# Side chains at the interface of a minibinder and (S)-2-haloacid dehalogenase

The target is a bacterial (S)-2-haloacid dehalogenase.

Target sequence: MQLTFAFDIYGTLIDTSGITQNLRRLVGDQAELFSSRWREKQLEYSFRRGLMGDYVDFSVCTRQALAYTSAQLELPISDSATEELLEAYRHLPAFPEVPLALAKLRDSGHRLYAFSNGVPADLEILLSSAGIRDNFIDLVSVDEIHTFKPDPATYRHFLARSGVPPDRCFLVSSNPFDLLGAMAVSLRSAWIRRSDANHFDPWGKQPELTFTSLTDLQQAFDSPRGT

Starting binder sequence: SKMSYKKRVKIAKVELADKPSAAIAEARRQLGGDKKKLEAEINRIEDGHIDALVAAVKRLNKQDKEDKAEAAATGTKPPS

The two are predicted to dock like this:
């Protein structure tokens, strides 16, 4: 049996909290708060850019969210520190279980895609640096159509690029907004609930499957190759 | 007496691990001269397997949630 998995990247396969280590040297004990606000504003800007039809790519959203967070928290970040943080963001690590889980899913004969808000060049660097790039058939970026998740156009773009039927494709994400967007175009859904503090949005819909790690998803879907 | 979630997933996979390969091989034998009918039958077999796997995982996730709730109510560690 062959399935297609469309993997979200930031927060799903790549641990965005890894930037807290870099922030600690700059803002001390405020690093976790800064990281959280930066991530929230980055996503908010992507939603607004998509909704308004005033598209800039995700790297611009990331940079502008950093500048906003610095101002909001009154924690000045120099231009050179900004560039250092943005460069570190392009090299964030995968969650520890991810490389092996992806390899096992690929070896089971499943088709793996990256599907992300991220800019294509940044995704290449990020996934290569994390040691997981070679698991993916292709990297599908929303930058190709100038809008952001959860705009239904992004999921239709993925389906067009991959050529798979929606009922044979799982959207795999830690982000409830992404799963809700995928469900709206009839993709199958797998939520990676990375923390007990994370709750699915109370919209009256639930993801089809929920796992607490990529290992559990892999164990549900892997099979011996050539069996 | 209660099995862990990881062990239940393993057992469910073994029960479903009769791969559709045997059913597909039989379909090729019976329908090999009709490409459209063969493709439709293979798709039906694979869709059935996907649905069975999803149903099994949903059942196991429900049981795991119940085990964790029981452990919290009794002050015991849930099965691993």
């Amino acid at each position: 049996m062959q399935l297609t998995f469309a993997f979200d990247i930031y927060g799903t396969l790549i641990d965005t909290s890894g930037i807290t280590q870099n922030l600690r040297r700059l803002v001390g004990d405020q690093a976790e708060l800064f990281s959280s606000r930066w991530r929230e504003k980055q996503l908010e800007y992507s939603f607004r850019r998509g909704l308004m039809g005033d598209y800039v790519d995700f790297s611009v959203c990331t940079r502008q969210a950093l500048a906003y967070t610095s101002a909001q928290l009154e924690l000045p970040i120099s231009d050179s520190a900004t560039e250092e943080l943005l460069e570190a963001y392009r090299h964030l690590p995968a969650f520890p279980e991810v490389p092996l889980a992806l390899a096992k899913l690929r070896d089971s004969g499943h088709r793996l895609y990256a599907f992300s808000n991220g800019v294509p060049a940044d995704l290449e660097i990020l996934l290569s640096s994390a040691g997981i790039r070679d698991n993916f058939i292709d990297l599908v970026s929303v930058d190709e159509i100038h809008t952001f998740k959860p705009d239904p156009a992004t999921y239709r773009h993925f389906l067009a690029r991959s050529g798979v039927p929606p009922d044979r494709c799982f959207l795999v994400s830690s982000n409830p907004f992404d799963l809700l967007g995928a469900m709206a175009v009839s993709l199958r859904s797998a939520w990676i609930r990375r923390s007990d503090a994370n709750h699915f949005d109370p919209w009256g819909k639930q993801p089809e499957l929920t796992f607490t790690s990529l290992t559990d998803l892999q164990q549900a879907f892997d099979s011996p190759r050539g069996t | 007496s209660k099995m862990s979630y990881k062990k239940r997933v393993k057992i469910a996979k073994v029960e479903l691990a009769d791969k559709p390969s045997a059913a597909i091989a039989e379909a090729r034998r019976q329908l090999g001269g009709d490409k459209k009918k063969l493709e439709a039958e293979i798709n039906r077999i694979e869709d059935g397997h996907i649905d069975a796997l999803v149903a099994a995982v949903k059942r196991l996730n429900k049981q795991d949630k119940e085990d964790k709730a029981e452990a919290a109510a009794t002050g015991t560690k849930p099965p691993s």

All structures and effects on binding described here are computational predictions, not measurements.

## Along the two binder helices

What does K13->H, in helix 1 of the starting binder, do to predicted affinity?

It leaves it about the same, so the starting design remains the parent, the sequence on which variants are built. K13 forms a salt bridge with target D222, rests against A220 and hydrogen-bonds to the backbone of Q219 and D222. Histidine gives up the salt bridge, but bonds to the target backbone at A220 and D222 and lies along F221, D222 and S223. These contacts may make up for the lost charge pair.

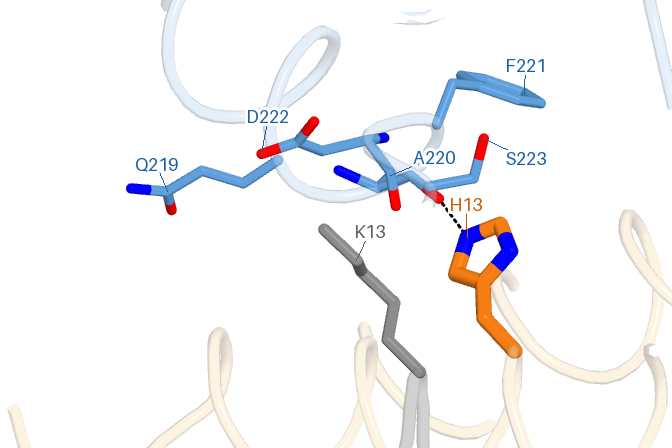
K13->H beside target Q219, A220, F221, D222 and S223, with the old side chain in gray, the new one in orange and target residues in blue. Each close-up shows one of several predicted models, with close polar atoms joined by dashes; the description keeps to bonds found in a majority of the models.

How does the binder respond to V54->D in helix 2?

Predicted affinity falls, and the parent keeps valine. V54 sits against target E208, whereas the variant cannot be placed reliably on the target, so its contacts are unknown. A plausible inference is that aspartate removes a nonpolar contact while bringing a negative charge next to the target's glutamate.

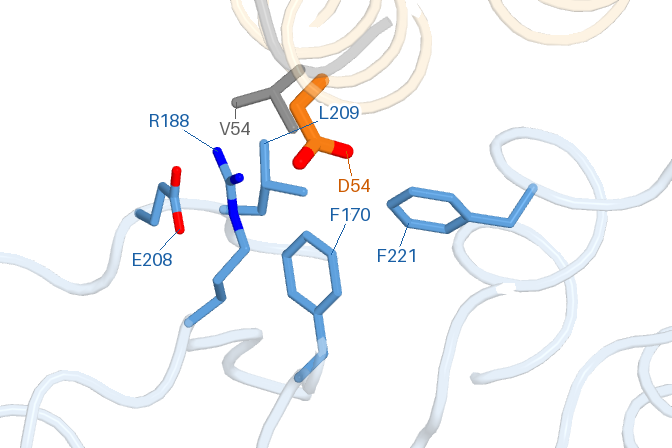
V54->D, with the variant laid onto the parent's pose, near target F170, R188, E208, L209 and F221.

What follows from V9->L in helix 1?

This substitution is expected to enhance affinity, and the variant becomes the parent. Valine only grazes target Q219 and A220, both in a helix, while leucine settles against them. Its extra reach probably closes a small gap.

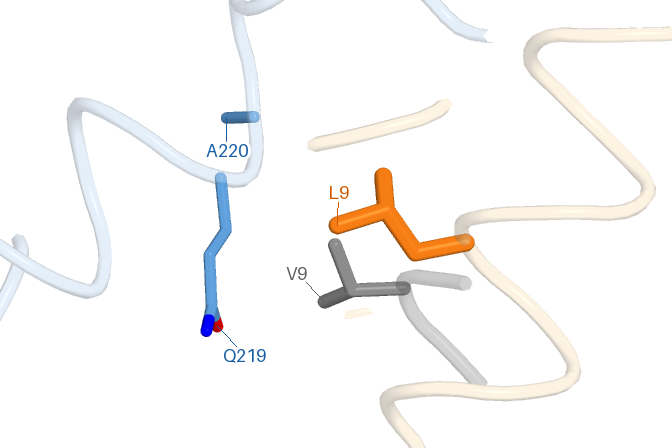
V9->L next to target Q219 and A220.

## The edges of the interface

Does N43->D, in helix 2, change the prediction?

Predicted affinity is essentially unchanged, and N43 stays. Both residues hydrogen-bond to target R168 through their own backbone, and aspartate adds a salt bridge to it. Binder E46 and D47 already pair with that arginine, which may leave little to gain from another acid.

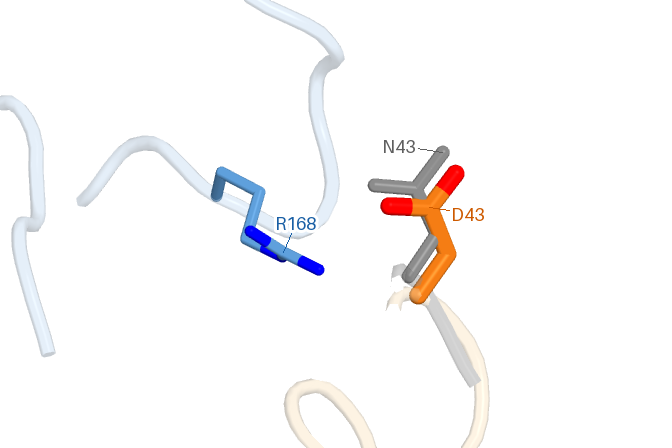
N43->D beside target R168.

Farther along helix 2, what is the effect of N61->Q?

Predicted affinity rises sharply, and Q61 is carried forward. Asparagine and glutamine each hydrogen-bond to the backbone of T210, in a target strand, and the variant also brings binder K58 against target L209. Replacing asparagine may let the helix sit more comfortably there, but so modest a change in contacts does not explain the size of the gain.

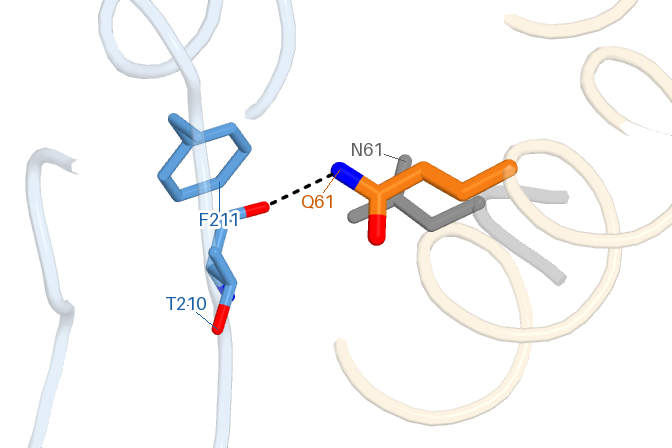
N61->Q alongside target T210 and F211.

What happens when D18->W puts a large aromatic group on helix 1?

Predicted affinity hardly moves, so the parent retains D18. Neither residue holds a lasting contact with the target in this comparison, and the ring apparently finds no surface to cover.

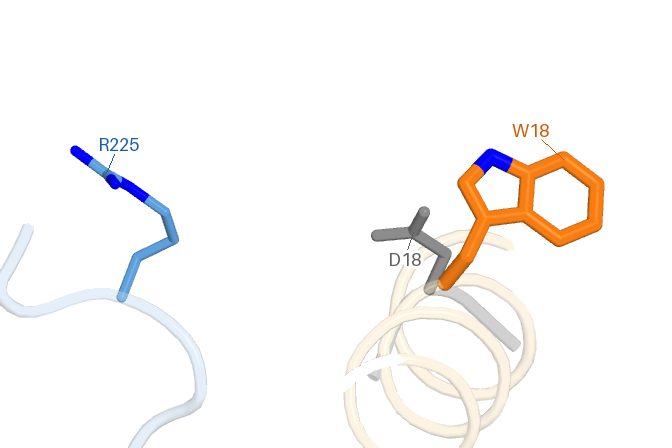
D18->W with target R225.

## The target-facing side of helix 2

How does the variant carrying I50->E compare with the parent?

Its predicted affinity is lower, and it is set aside. I50 nestles against target M1, L3 and R168. Glutamate still touches these, and adds a salt bridge with R168 and a hydrogen bond to the backbone of target Q2. Among other shifts, however, binder E46 loses its salt bridge with R168, and binder L9 leaves target Q219. The new polar contacts probably fail to repay the cost of placing a charge against methionine and leucine.

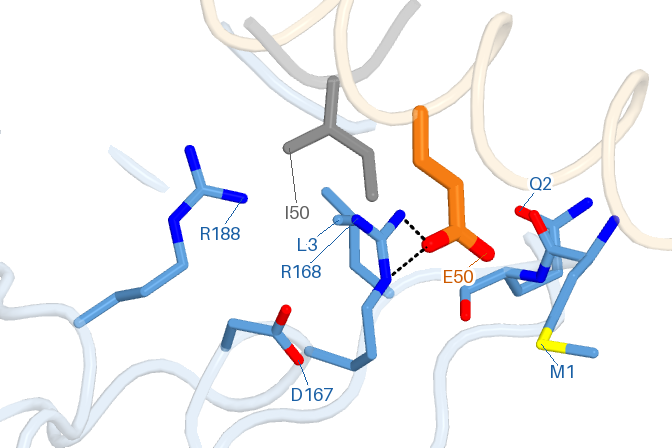
I50->E among target M1, Q2, L3, D167, R168 and R188.

What comes of V57->F, which exchanges one nonpolar side chain for a larger one?

It is expected to reduce affinity greatly, so V57 remains. Valine fits against target L209, F211 and A220. Phenylalanine keeps L209 and A220 but trades F211 for F221. Meanwhile binder L53, V54 and K58 lose their respective contacts with target F221, E208 and L209. The ring seems too bulky for this hydrophobic site and may push neighboring turns of the helix away.

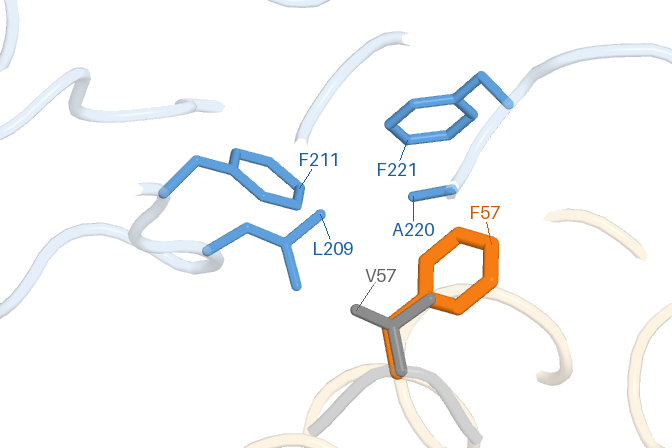
V57->F among target L209, F211, A220 and F221.

What does trimming a side chain with Q61->A do?

Predicted affinity stays about level, and the parent keeps Q61. Alanine loses the hydrogen bond to the backbone of target T210 and makes no stable contact in its place. That bond therefore appears dispensable, and the earlier gain at this position may owe more to removing asparagine than to adding glutamine.

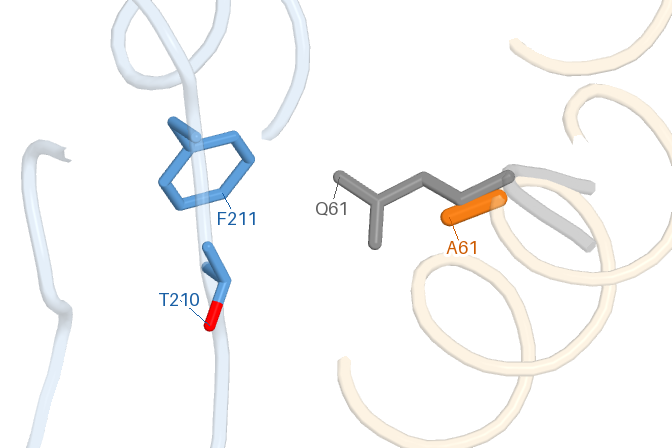
Q61->A alongside target T210 and F211.

Does D51->E, which lengthens a side chain without altering its charge, make a difference?

Yes, predicted affinity is higher, and this variant is the new parent. Both acids form a salt bridge with R188, in a target strand. Glutamate's added length may give the pair a better geometry, enough to outweigh coming close to the negative charge of target E208.

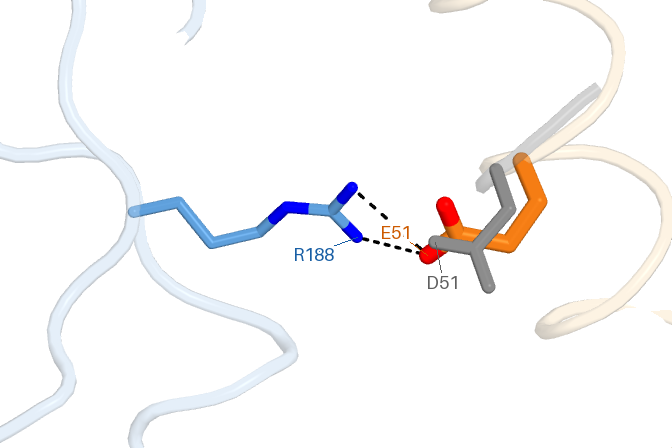
D51->E beside target R188.

## Helix 1 and the far end of helix 2

How does A17->F fare in helix 1?

No real change in affinity is predicted, and A17 is retained. Alanine only brushes target P224. Phenylalanine leans on both P224 and M1 of the target, and binder L53 also gains contact with M1. These additions bring no clear benefit, for reasons the contacts do not reveal.

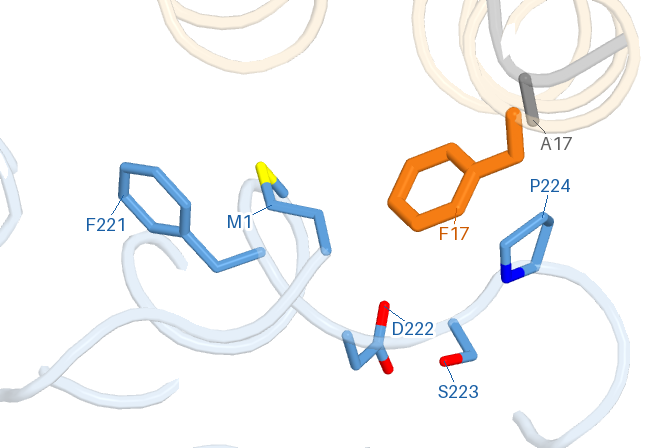
A17->F near target M1, F221, D222, S223 and P224.

What is the result of K13->G?

Predicted affinity falls steeply, and lysine stays. Glycine loses the salt bridge with target D222, the hydrogen bonds to the backbone of Q219 and D222, and the packing against A220 and P224. The binder shifts: its Y5 meets target F211, D216 and Q219, while its L9 leaves Q219 and its V54 and K58 leave target L209. Since histidine is tolerated, position 13 seems to need a side chain that can reach and bond to the target backbone. Glycine may also loosen the helix.

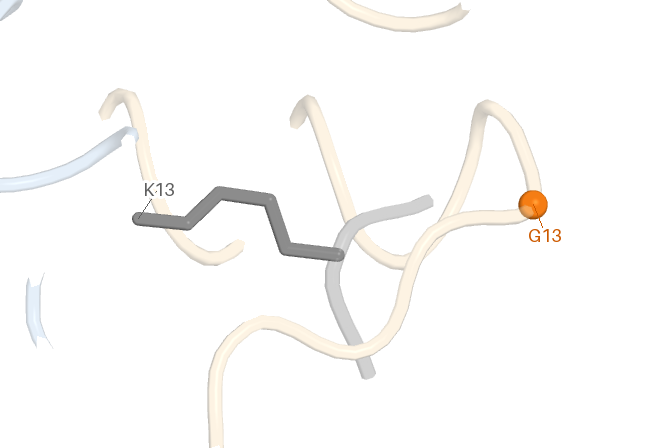
K13->G, with the parent laid onto the new pose and no target residue near enough to draw.

Does E70->A, toward the end of helix 2, alter the outlook?

Predicted affinity is much the same, and the substitution is not kept. Neither glutamate nor alanine engages the target consistently, as befits a position outside the interface.

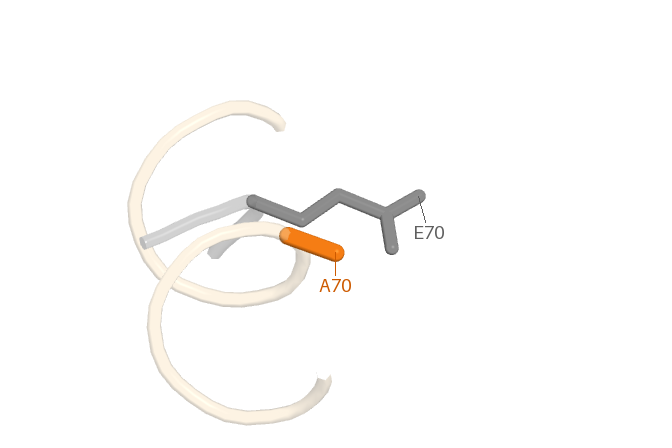
E70->A, with no target residue near enough to draw.

What about P20->L in helix 1?

Predicted affinity rises, and L20 joins the parent. Proline has no persistent target contact, and leucine only skims target M1. Elsewhere, binder E46 comes against M1, binder I50 reaches target R188, and binder K58 hydrogen-bonds to the backbone of target E208. The benefit may thus be indirect, with the removal of proline's backbone constraints letting the helices seat differently.

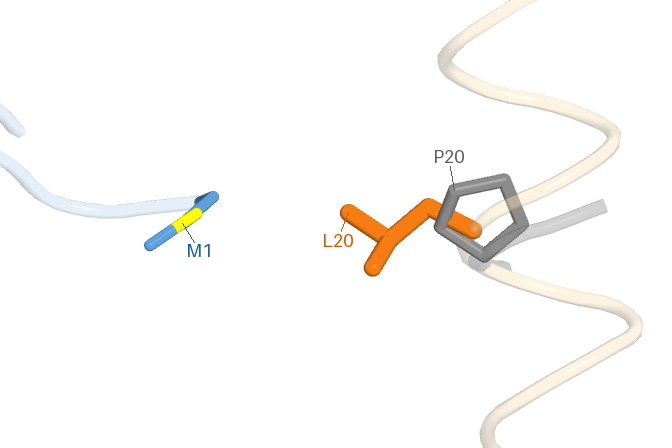
P20->L near target M1.

## Beside target R168 and Q219

What does the binder substitution D47->L bring?

Predicted affinity holds roughly steady, so D47 stays. Aspartate forms a salt bridge with target R168 but lies near the like charge of target D167. Leucine removes both attraction and repulsion and rests against D167, while nearby binder contacts with R168 rearrange. The gains and losses may cancel.

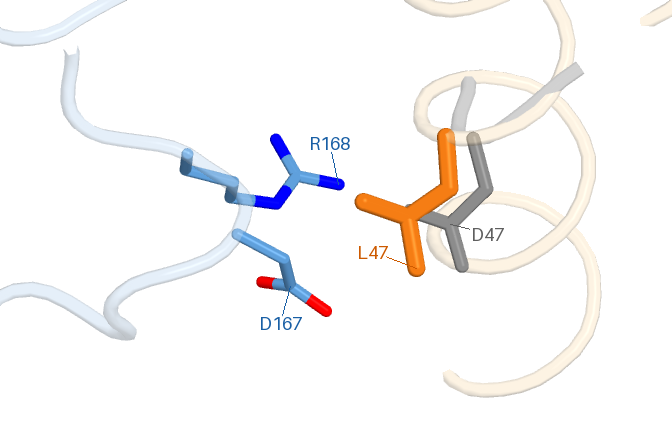
D47->L beside target D167 and R168.

How does L9->Y compare with the parent?

Tyrosine is expected to reduce affinity, and leucine is kept. L9 lies against target Q219, whereas Y9 contacts A220 instead. Binder V57 also gains contact with A220, but binder K13 loses it, and binder K58 loses its hydrogen bond to the backbone of target E208. Taken with the valine result, this suggests that leucine is long enough to reach the target helix without disturbing its neighbors as a ring does.

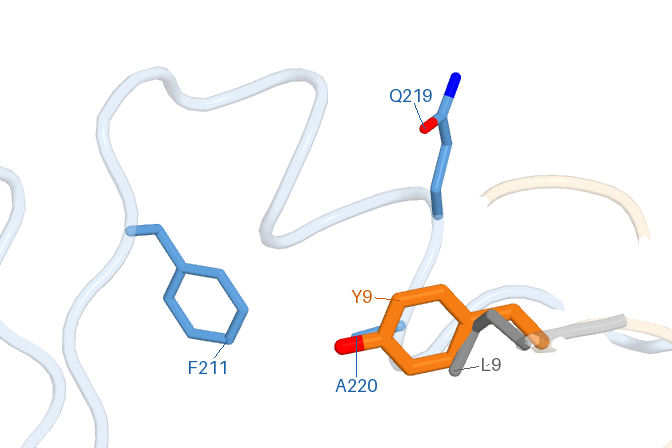
L9->Y near target F211, Q219 and A220.

## The whole interface

The best design combines V9->L, P20->L, D51->E and N61->Q, and its predicted affinity is far higher than that of the starting binder.

Final binder sequence: SKMSYKKRLKIAKVELADKLSAAIAEARRQLGGDKKKLEAEINRIEDGHIEALVAAVKRLQKQDKEDKAEAAATGTKPPS

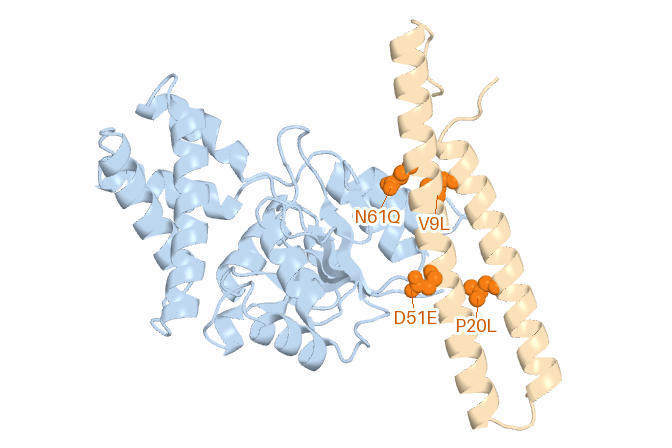
The final complex, with the target in pale blue, the binder in pale orange and side chains that differ from the start as orange spheres.

On helix 2, the predictions favor a nonpolar stripe: binder I50 against target M1 and L3, L53 against F221, V54 against E208 and L209, and a compact V57 against L209 and F211. Acids border this stripe, with binder E46 and D47 pairing with target R168, and glutamate preferred to aspartate at binder position 51, opposite target R188. Binder K58 and Q61 bond to the target backbone, although alanine does about as well as glutamine at 61, where asparagine is the less favored choice.

On helix 1, they favor leucine at positions 9 and 20, and a lysine or histidine at 13 that hydrogen-bonds to the target backbone around D222.

The substitutions predicted to weaken binding, and so to avoid, are acids at binder positions 50 and 54, aromatic rings like those tried at 9 and 57, and glycine at 13. Extra bulk at 17 or 18 and another acid at 43 offer no clear predicted gain.